A protein surface rich in charged side chains is awkward to bind. Water already suits those groups well, so a binder has to repay each one it covers with a salt bridge or hydrogen bond, while making use of whatever greasy surface lies between them. The target here, an NlpE N-terminal domain-containing protein from Pontibacter, poses this problem to a 115-residue nanobody.

Target sequence: MQILFILWMTLLPFLDTPTIAAAPTSVSSTGKNFCQIYGAVYLERDPLYKNTASYLVFLDEEEAFADMVVYRENNKLFADKEGIWYITPNRAFADHILYVTDKRNLADITVHFTDVRSSATCREQ

Starting nanobody: QLQLVESGGGLVQAGGSMRLSCAASRNFGPDYPGWHRQAPGKQRELVAKIRTKGAYTADSVKGRFTISRDNTKNTVYLQMNSLKVEDTAVYYCAAASAGGSEFYWGQGTQVTVSS

Predicted complex (target, then binder):
């Protein structure tokens, strides 16, 4: 004489994740989408995970032609506005995942890292 | 290698206009052409750059300078209007290699804006 109502409601589901990823349509032609990137950034280099990245990036050694000049913060809390990134070694903690290409023409954006925070800027097309 | 030759510089009065041309030794293709300038005693700065579908101009010249390209002539242009004395500089044509990390620079052309 006991009605067994088992509530297994929720253990599972919403878990997952962000599997996440189909990279969103990172290159819209509104030139501002990548200019808004800040916070924790993971730089993906493994081709197997390329499709999980929001953008493809080329890392320019000179500032001259970069689409974006980025300052790398050492603390995520200070990566608090566009062009200020904390490069995380842990993909699970990234706010953004970017795949590093070896060819400028394959990239959605080109990025130069500066050591001067006030130089961080976006040169949106 | 990509060779770049600037032309069209010279002396102009403030408020005037000038057009710079940059002829390339071959098609730019997917390469990333642009214009830089260096005023006396200053660091070289990006003025404008162009991709196939879009252009950027620096805030200091926005609304006054326009970059364009003609792929059939392997040429990129900088139209400079409403020139100011502070626009006085050596102007360099440049391009970033699409398939690598190389940069190509012209010799520069002097632009002098007199008041």
């Amino acid at each position: 004489m006991q009605i067994l109502f088992i509530l297994w409601m929720t253990l599972l589901p919403f878990l997952d994740t962000p599997t996440i990823a189909a990279a969103p349509t990172s290159v819209s032609s509104t030139g501002k989408n990548f200019c808004q990137i800040y916070g924790a950034v993971y730089l993906e280099r493994d081709p197997l995970y390329k499709n999980t990245a929001s953008y493809l990036v080329f890392l320019d050694e000179e500032e001259a032609f970069a689409d974006m000049v980025v300052y790398r913060e050492n603390n995520k809390l200070f990566a608090d506005k566009e062009g200020i990134w904390y490069i995380t070694p842990n993909r699970a903690f990234a706010d953004h995942i970017l795949y590093v290409t070896d060819k400028r023409n394959l990239a959605d954006i080109t990025v130069h890292f500066t050591d001067v925070r006030s130089s961080a800027t976006c040169r949106e097309q | 290698q990509l060779q770049l030759v600037e032309s069209g510089g010279g002396l102009v009065q403030a408020g005037g206009s000038m057009r710079l041309s940059c002829a390339a030794s071959r098609n730019f293709g997917p390469d990333y052409p642009g214009w830089h300038r260096q005023a006396p005693g200053k660091q070289r700065e990006l003025v404008a750059k162009i991709r196939t579908k879009g252009a950027y101009t620096a805030d200091s010249v926005k609304g006054r300078f326009t970059i364009s390209r003609d792929n059939t002539k392997n040429t990129v242009y900088l139209q400079m209007n409403s020139l100011k004395v502070e626009d006085t500089a050596v102007y360099y044509c440049a391009a970033a290699s699409a398939g690598g990390s190389e940069f190509y620079w012209g010799q520069g052309t002097q632009v002098t804006v007199s008041s």

All the structures and effects below are computed predictions, judged at the binding interface, and none has been measured. Numbering runs sequentially along each chain and follows no antibody scheme. Every mutation is in the nanobody, and each variant is built on the best design so far.

The first variant pairs A96S with F103I in CDR3, the third binding loop, and is predicted to bind more weakly than the starting design. It adds a hydroxyl at one position and trades an aromatic ring for a branched aliphatic chain at the other. Neither design can be placed reliably on the target, so there are no contacts to explain the difference.

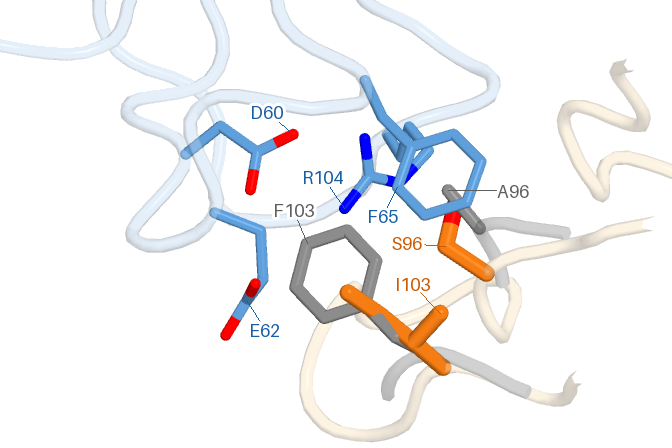
A96S and F103I near target D60, E62, F65 and R104, with old side chains in gray, new ones in orange and target residues in blue. Throughout, dashed lines are the polar contacts of just the one model drawn; some don't hold up in repeat predictions, and the text doesn't count them.

With F103I alone, predicted binding improves over the starting design. The nanobody now settles into a credible position, with I103 against the target's E62 and F65. Isoleucine is still hydrophobic but shorter than phenylalanine, and may fit better beside the target's ring. The comparison also points to A96S as the liability in the previous pair. F103I is carried forward.

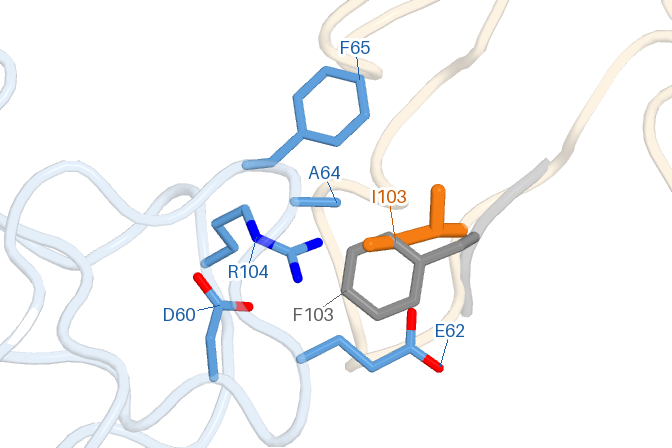
F103I beside target D60, E62, A64, F65 and R104.

With Y32M in CDR1 and R51Y in CDR2, the binder is expected to grip the target far worse than the best design so far. Y32 rests against target R104, and R51 forms a salt bridge with target D67; once both are replaced, no dependable binding arrangement emerges. Tyrosine cannot supply arginine's positive charge, which is a plausible cause, although the two mutations are not separated here.

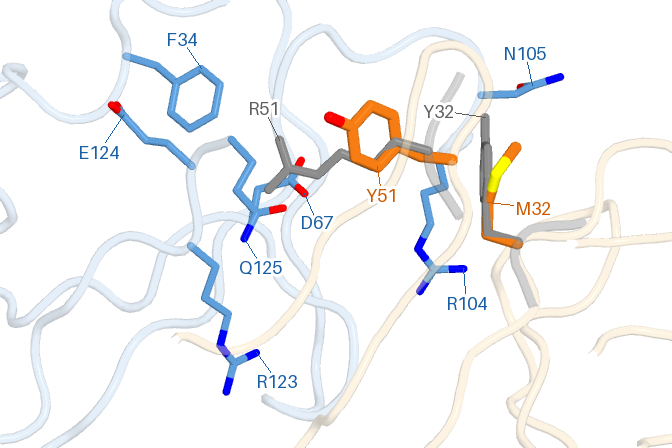
Y32M and R51Y laid onto the earlier design's pose, near target residues including D67, R104 and N105.

Predicted affinity for the Y56H variant goes down. In CDR2, Y56 lies against R123 and Q125 at the target's C-terminal end, whereas with histidine the docking becomes uncertain. A smaller, more polar ring may make a poorer platform for those long side chains.

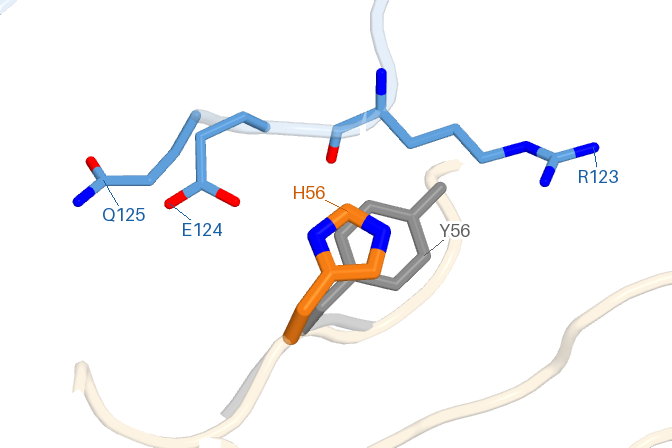
Y56H with target R123, E124 and Q125.

Combining G34Y in CDR1 with G100D in CDR3 is predicted to make a much worse binder. G34 just grazes target F65, and the backbone of G100 hydrogen bonds to target R104. The variant has no well-defined position on the target. Glycine fits tight spaces and allows unusual backbone angles, so either replacement could be responsible.

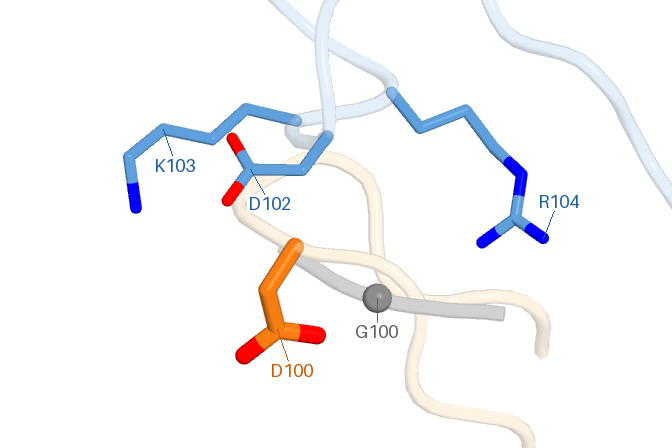
G100D near target D102, K103 and R104.

The A96L variant is expected to bind far more weakly than the best design so far. The methyl group of A96 nestles against target F65 and R104, and with leucine the complex is no longer modelled convincingly. The likely problem is lack of room. Together with the serine result, this suggests a position that needs to be both small and nonpolar.

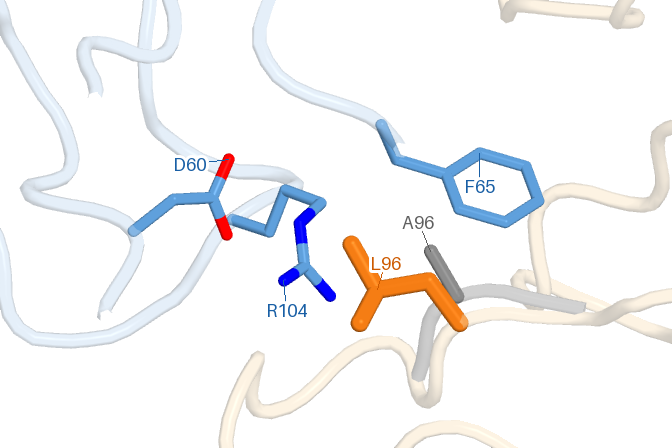
A96L laid onto the earlier design's pose, with target D60, F65 and R104.

For Y32E with K49Y, modelled binding deteriorates sharply. K49 in CDR2 does several jobs: it lies along target F65, hydrogen bonds to that residue's backbone and forms a salt bridge with target D67. Neither these contacts nor the one between Y32 and target R104 can be traced in the poorly placed variant. Losing the lysine is an obvious suspect, but this pair alone cannot settle the blame.

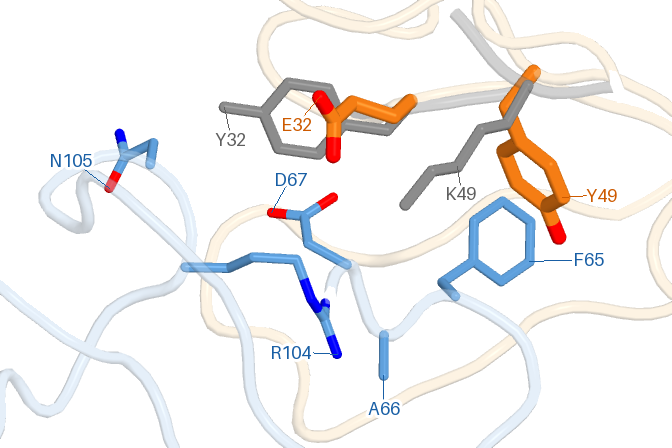
Y32E and K49Y laid onto the earlier design's pose, with target F65, A66, D67, R104 and N105.

With Y56A, the binder is predicted to hold the target less well. Cutting the side chain back to a methyl removes the ring that meets target R123 and Q125, and the nanobody's placement becomes unreliable. As with histidine, the broad face of tyrosine seems to be missed.

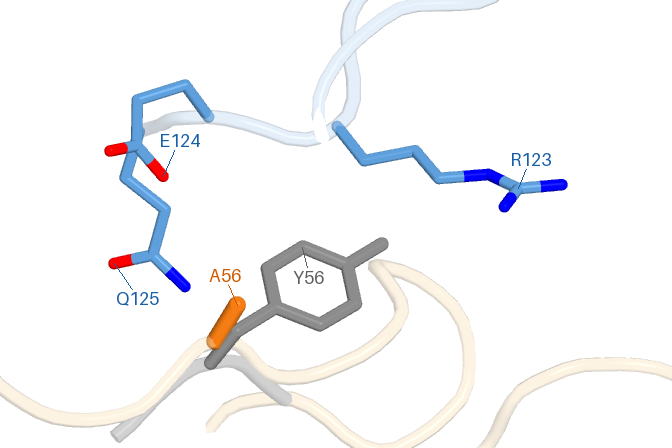
Y56A with target R123, E124 and Q125.

Predicted affinity for the G100Y variant drops steeply. The backbone hydrogen bond from G100 to target R104 gives way to a model with no settled interface. Tyrosine has the same backbone atoms available for bonding, so the trouble may lie in how a bulky residue changes the shape of CDR3. That would also fit the earlier variant containing G100D.

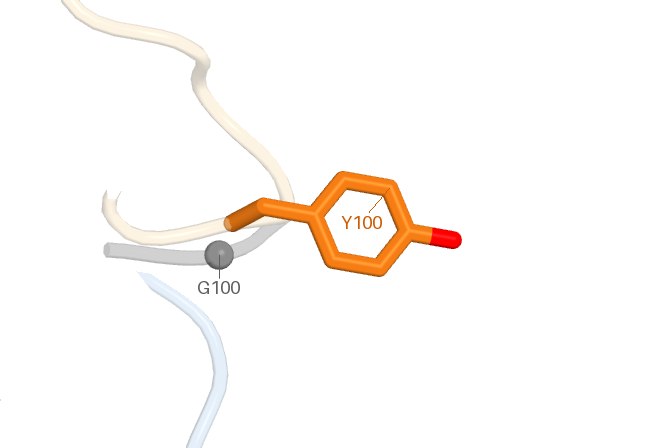
G100Y, with no target residue close enough to be drawn.

A55V in CDR2 together with A96V is expected to give a far poorer binder. A55 only skims target Q125, while A96 sits against target F65 and R104; with both valines, no trustworthy complex appears. Crowding at position 96 would agree with the leucine result, though a contribution from A55V cannot be excluded.

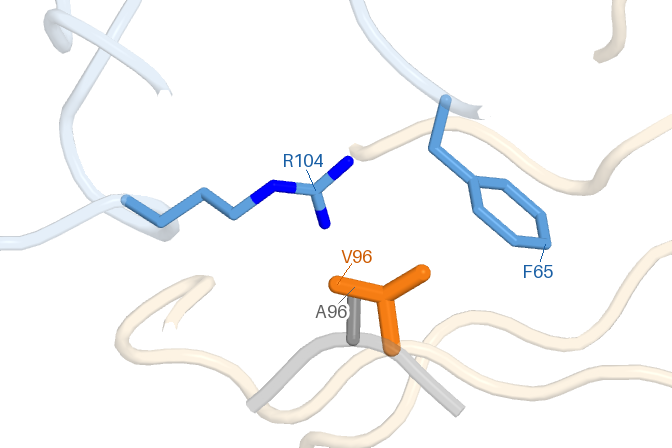
A96V beside target F65 and R104.

The A98I variant is predicted to show much weaker binding. In CDR3, A98 makes backbone-to-backbone hydrogen bonds with target R104 and N105 and also leans on the latter. With isoleucine, the binding geometry is unresolved. Such bonds require two main chains to approach closely, and a side chain that branches right beside the backbone could interfere.

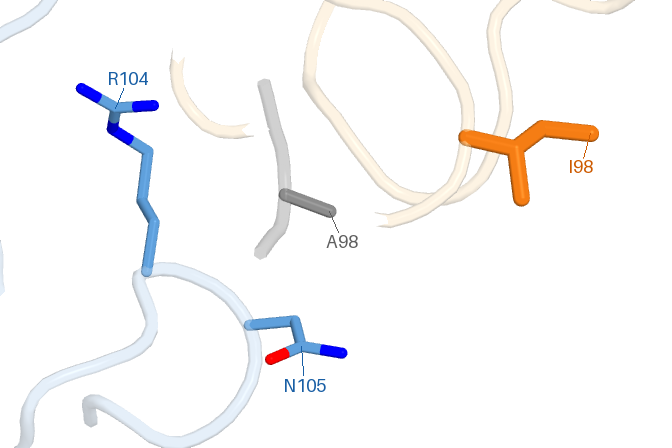
A98I laid onto the earlier design's pose, with target R104 and N105.

For T57Q in CDR2 with G99S in CDR3, computed binding holds steady. Position 57 keeps its hydrogen bond to target Q125, which uses the binder's backbone and so need not depend on the side chain. S99 brushes target D102 and K103 as glycine does, and now N105 too. The binder's K49 gains a hydrogen bond to the backbone of target A66, but without a clear overall benefit, and neither mutation is kept.

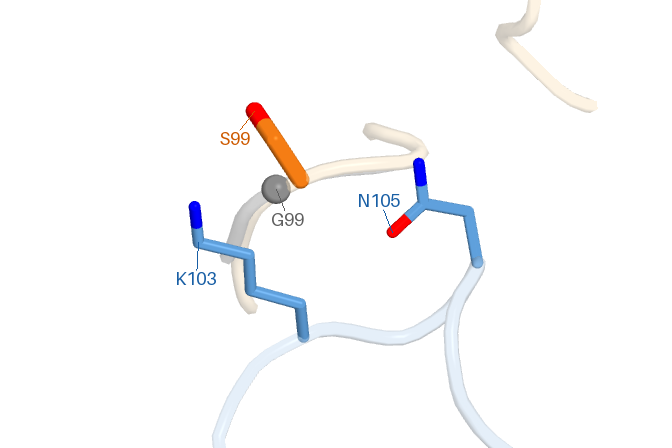
G99S near target K103 and N105.

With R51P, the binder is expected to grip far less tightly. The arginine that pairs with target D67 is gone, and the variant finds no convincing seat. Proline also restricts the backbone and lacks an amide hydrogen, so lost charge and a distorted CDR2 may both contribute.

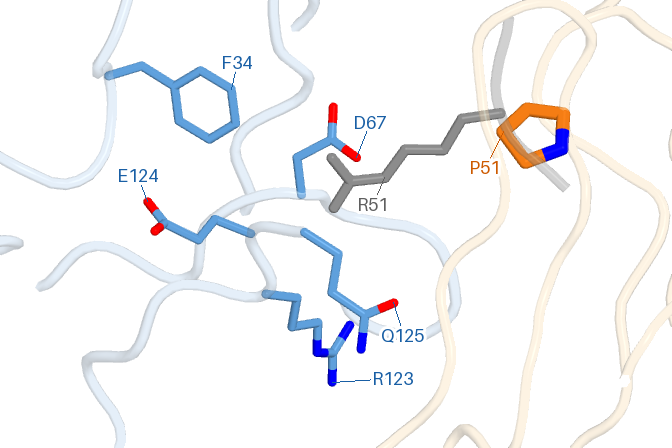
R51P laid onto the earlier design's pose, with target F34, D67, R123, E124 and Q125.

Predicted affinity for the Y56Q variant falls a long way. A flexible polar chain replaces the ring lying against target R123 and Q125, and the docking again becomes doubtful. Histidine, alanine and glutamine all point to a preference for tyrosine here, but the contacts do not explain why glutamine fares worse than the much smaller alanine.

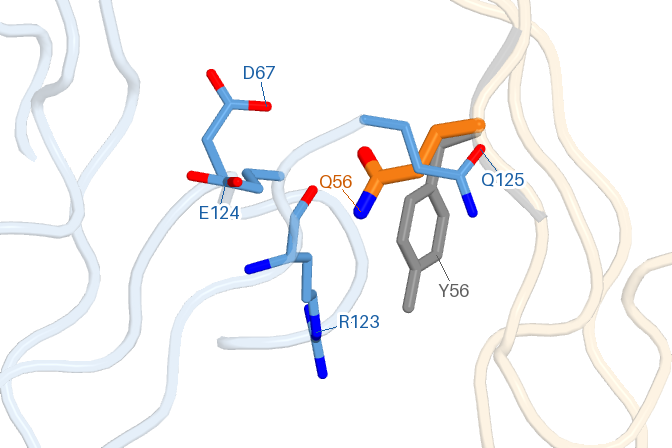
Y56Q laid onto the earlier design's pose, with target D67, R123, E124 and Q125.

K49R is predicted to make a much worse binder. The positive charge is preserved, yet the lysine's contacts with target F65 and D67 give way to an ill-defined complex. Charge alone is evidently not enough in the model. Lysine's compact ammonium tip may reach a backbone carbonyl and a carboxylate together in a space that arginine's broad, flat end cannot fit.

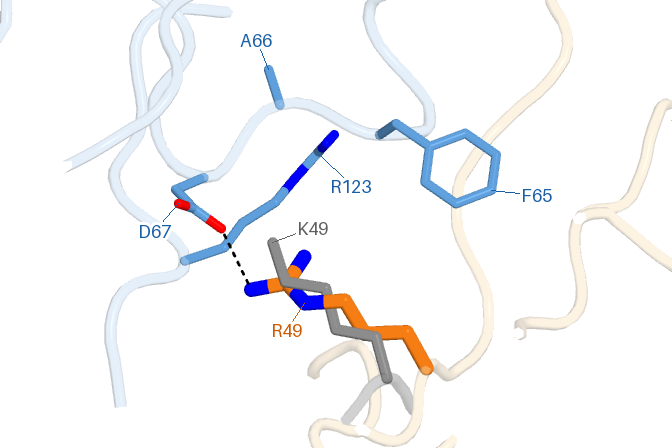
K49R among target F65, A66, D67 and R123.

The S101N variant is expected to bind more strongly than the best design so far. In CDR3, S101 makes only glancing contact with target F58, E61 and R104. N101 settles against target F58 and E61 and hydrogen bonds to the E61 backbone. Asparagine's extra reach seems to close a gap, with an amide that can satisfy a polar group on the other side. S101N joins F103I in the design.

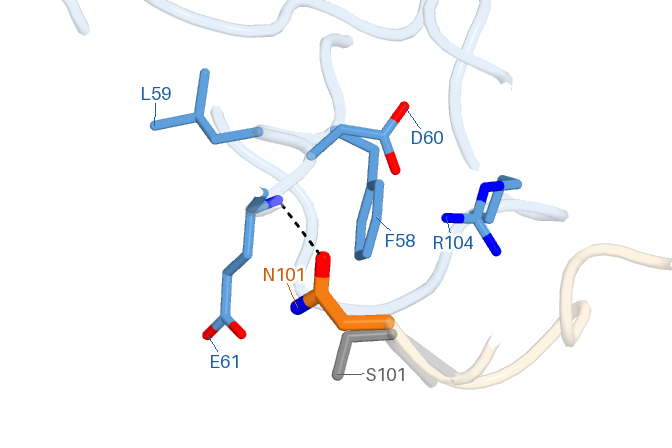
S101N with the old binder laid onto the new pose, near target F58, L59, D60, E61 and R104.

For Y32E with A55T, predicted binding improves over that double mutant. Y32 contacts target R104 and N105, whereas E32 keeps only R104, whose positive charge may suit it even though no salt bridge is modelled. T55 lightly touches target Q125, where A55 has no consistent contact in the preceding design.

The surrounding interface shifts too. The binder's P30 now meets target N105, and its R51 exchanges a hydrogen bond to the backbone of target R123 for bonds to the backbones of target R104 and A107. The binder's A98 loses its backbone bond to target N105. Neither mutation can take sole credit, but the tolerance for E32 makes K49Y the likelier culprit in their earlier pairing. Both Y32E and A55T are carried forward.

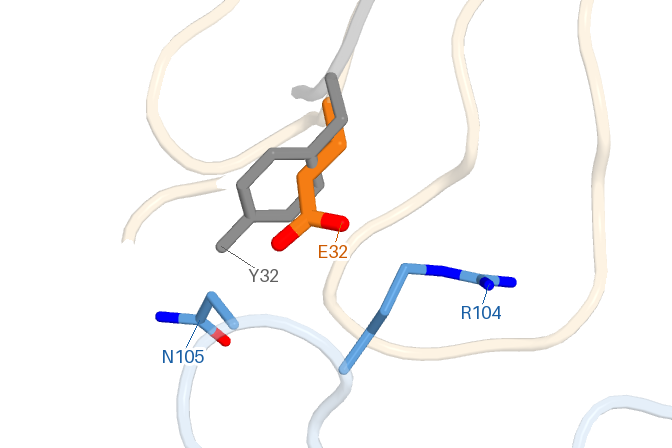
Y32E beside target R104 and N105.

With T52Y in CDR2, the binder is predicted to grip the target worse. T52 sits snugly against target N105, while the larger tyrosine only grazes N105 and A107. The neighbouring binder residue K53 also loses its contact with target A107. The ring may be too bulky to lie where threonine does, easing this part of the loop away.

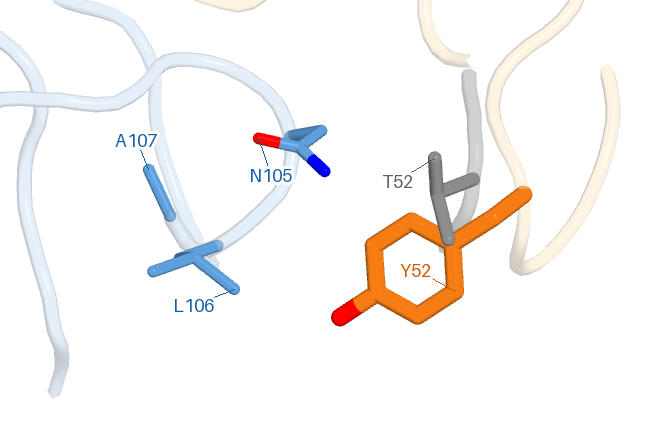
T52Y near target N105, L106 and A107.

Predicted affinity for the variant carrying T52H and S97Y stays about the same. H52 gives up threonine's contact with target N105 for a light touch on A107, while Y97 in CDR3 preserves the backbone hydrogen bond to target R104. The binder's A98 regains its backbone bond to target N105, but its P30, R51 and K53 lose their respective contacts with target N105, R104 and A107. Gains and losses may offset each other, and the pair is not kept.

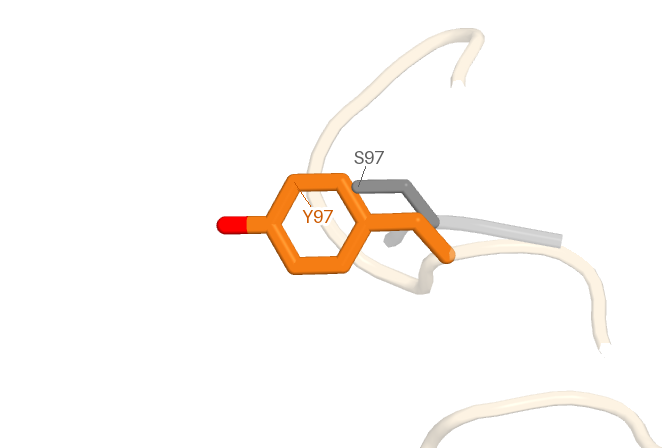
S97Y, with no target residue close enough to be drawn.

The best design overall carries Y32E, A55T, S101N and F103I. It is predicted to bind far better than the starting nanobody, with moderate confidence in the modelled interface.

Final nanobody: QLQLVESGGGLVQAGGSMRLSCAASRNFGPDEPGWHRQAPGKQRELVAKIRTKGTYTADSVKGRFTISRDNTKNTVYLQMNSLKVEDTAVYYCAAASAGGNEIYWGQGTQVTVSS

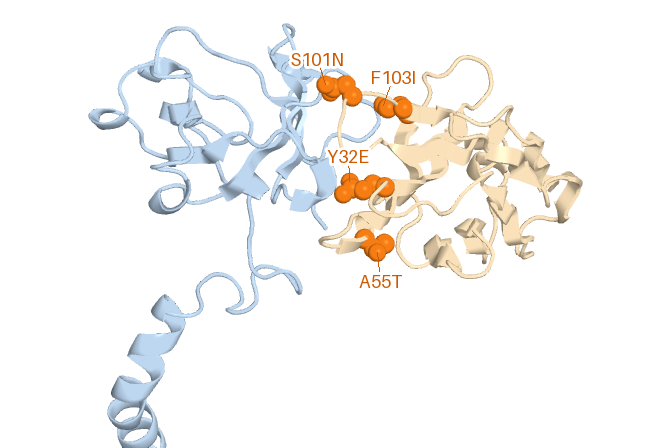
The whole final complex, with the target in pale blue, the binder in pale orange and the side chains changed from the start as orange spheres.

The predictions favor a binder that surrounds the target's F65 with compact nonpolar side chains: alanine at 94 and 96, and isoleucine at 103. Framework residues extend this patch, with H36 against target A64 and F65 and W105 against A64. Beside it, they favor lysine specifically at 49 and arginine at 51, both paired with target D67, while the binder's K53 pairs with target D108. Toward the edges, they prefer tyrosine at 56 against target R123, threonine at 52 against target N105, and asparagine at 101 to reach the backbone of target E61. Glutamate at 32, next to target R104, is favored in combination with threonine at 55.

The target's R104 is held largely by the CDR3 backbone at positions 97, 98 and 100, and the predictions favor keeping A98 and G100 small. Positions 57, 97 and 99 look more forgiving, though each is changed only as part of a pair. The changes to avoid are added bulk at 96, 98 or 100, a hydroxyl at 96, tyrosine at 52, and replacement of K49, R51 or Y56, even by something as similar as arginine is to lysine.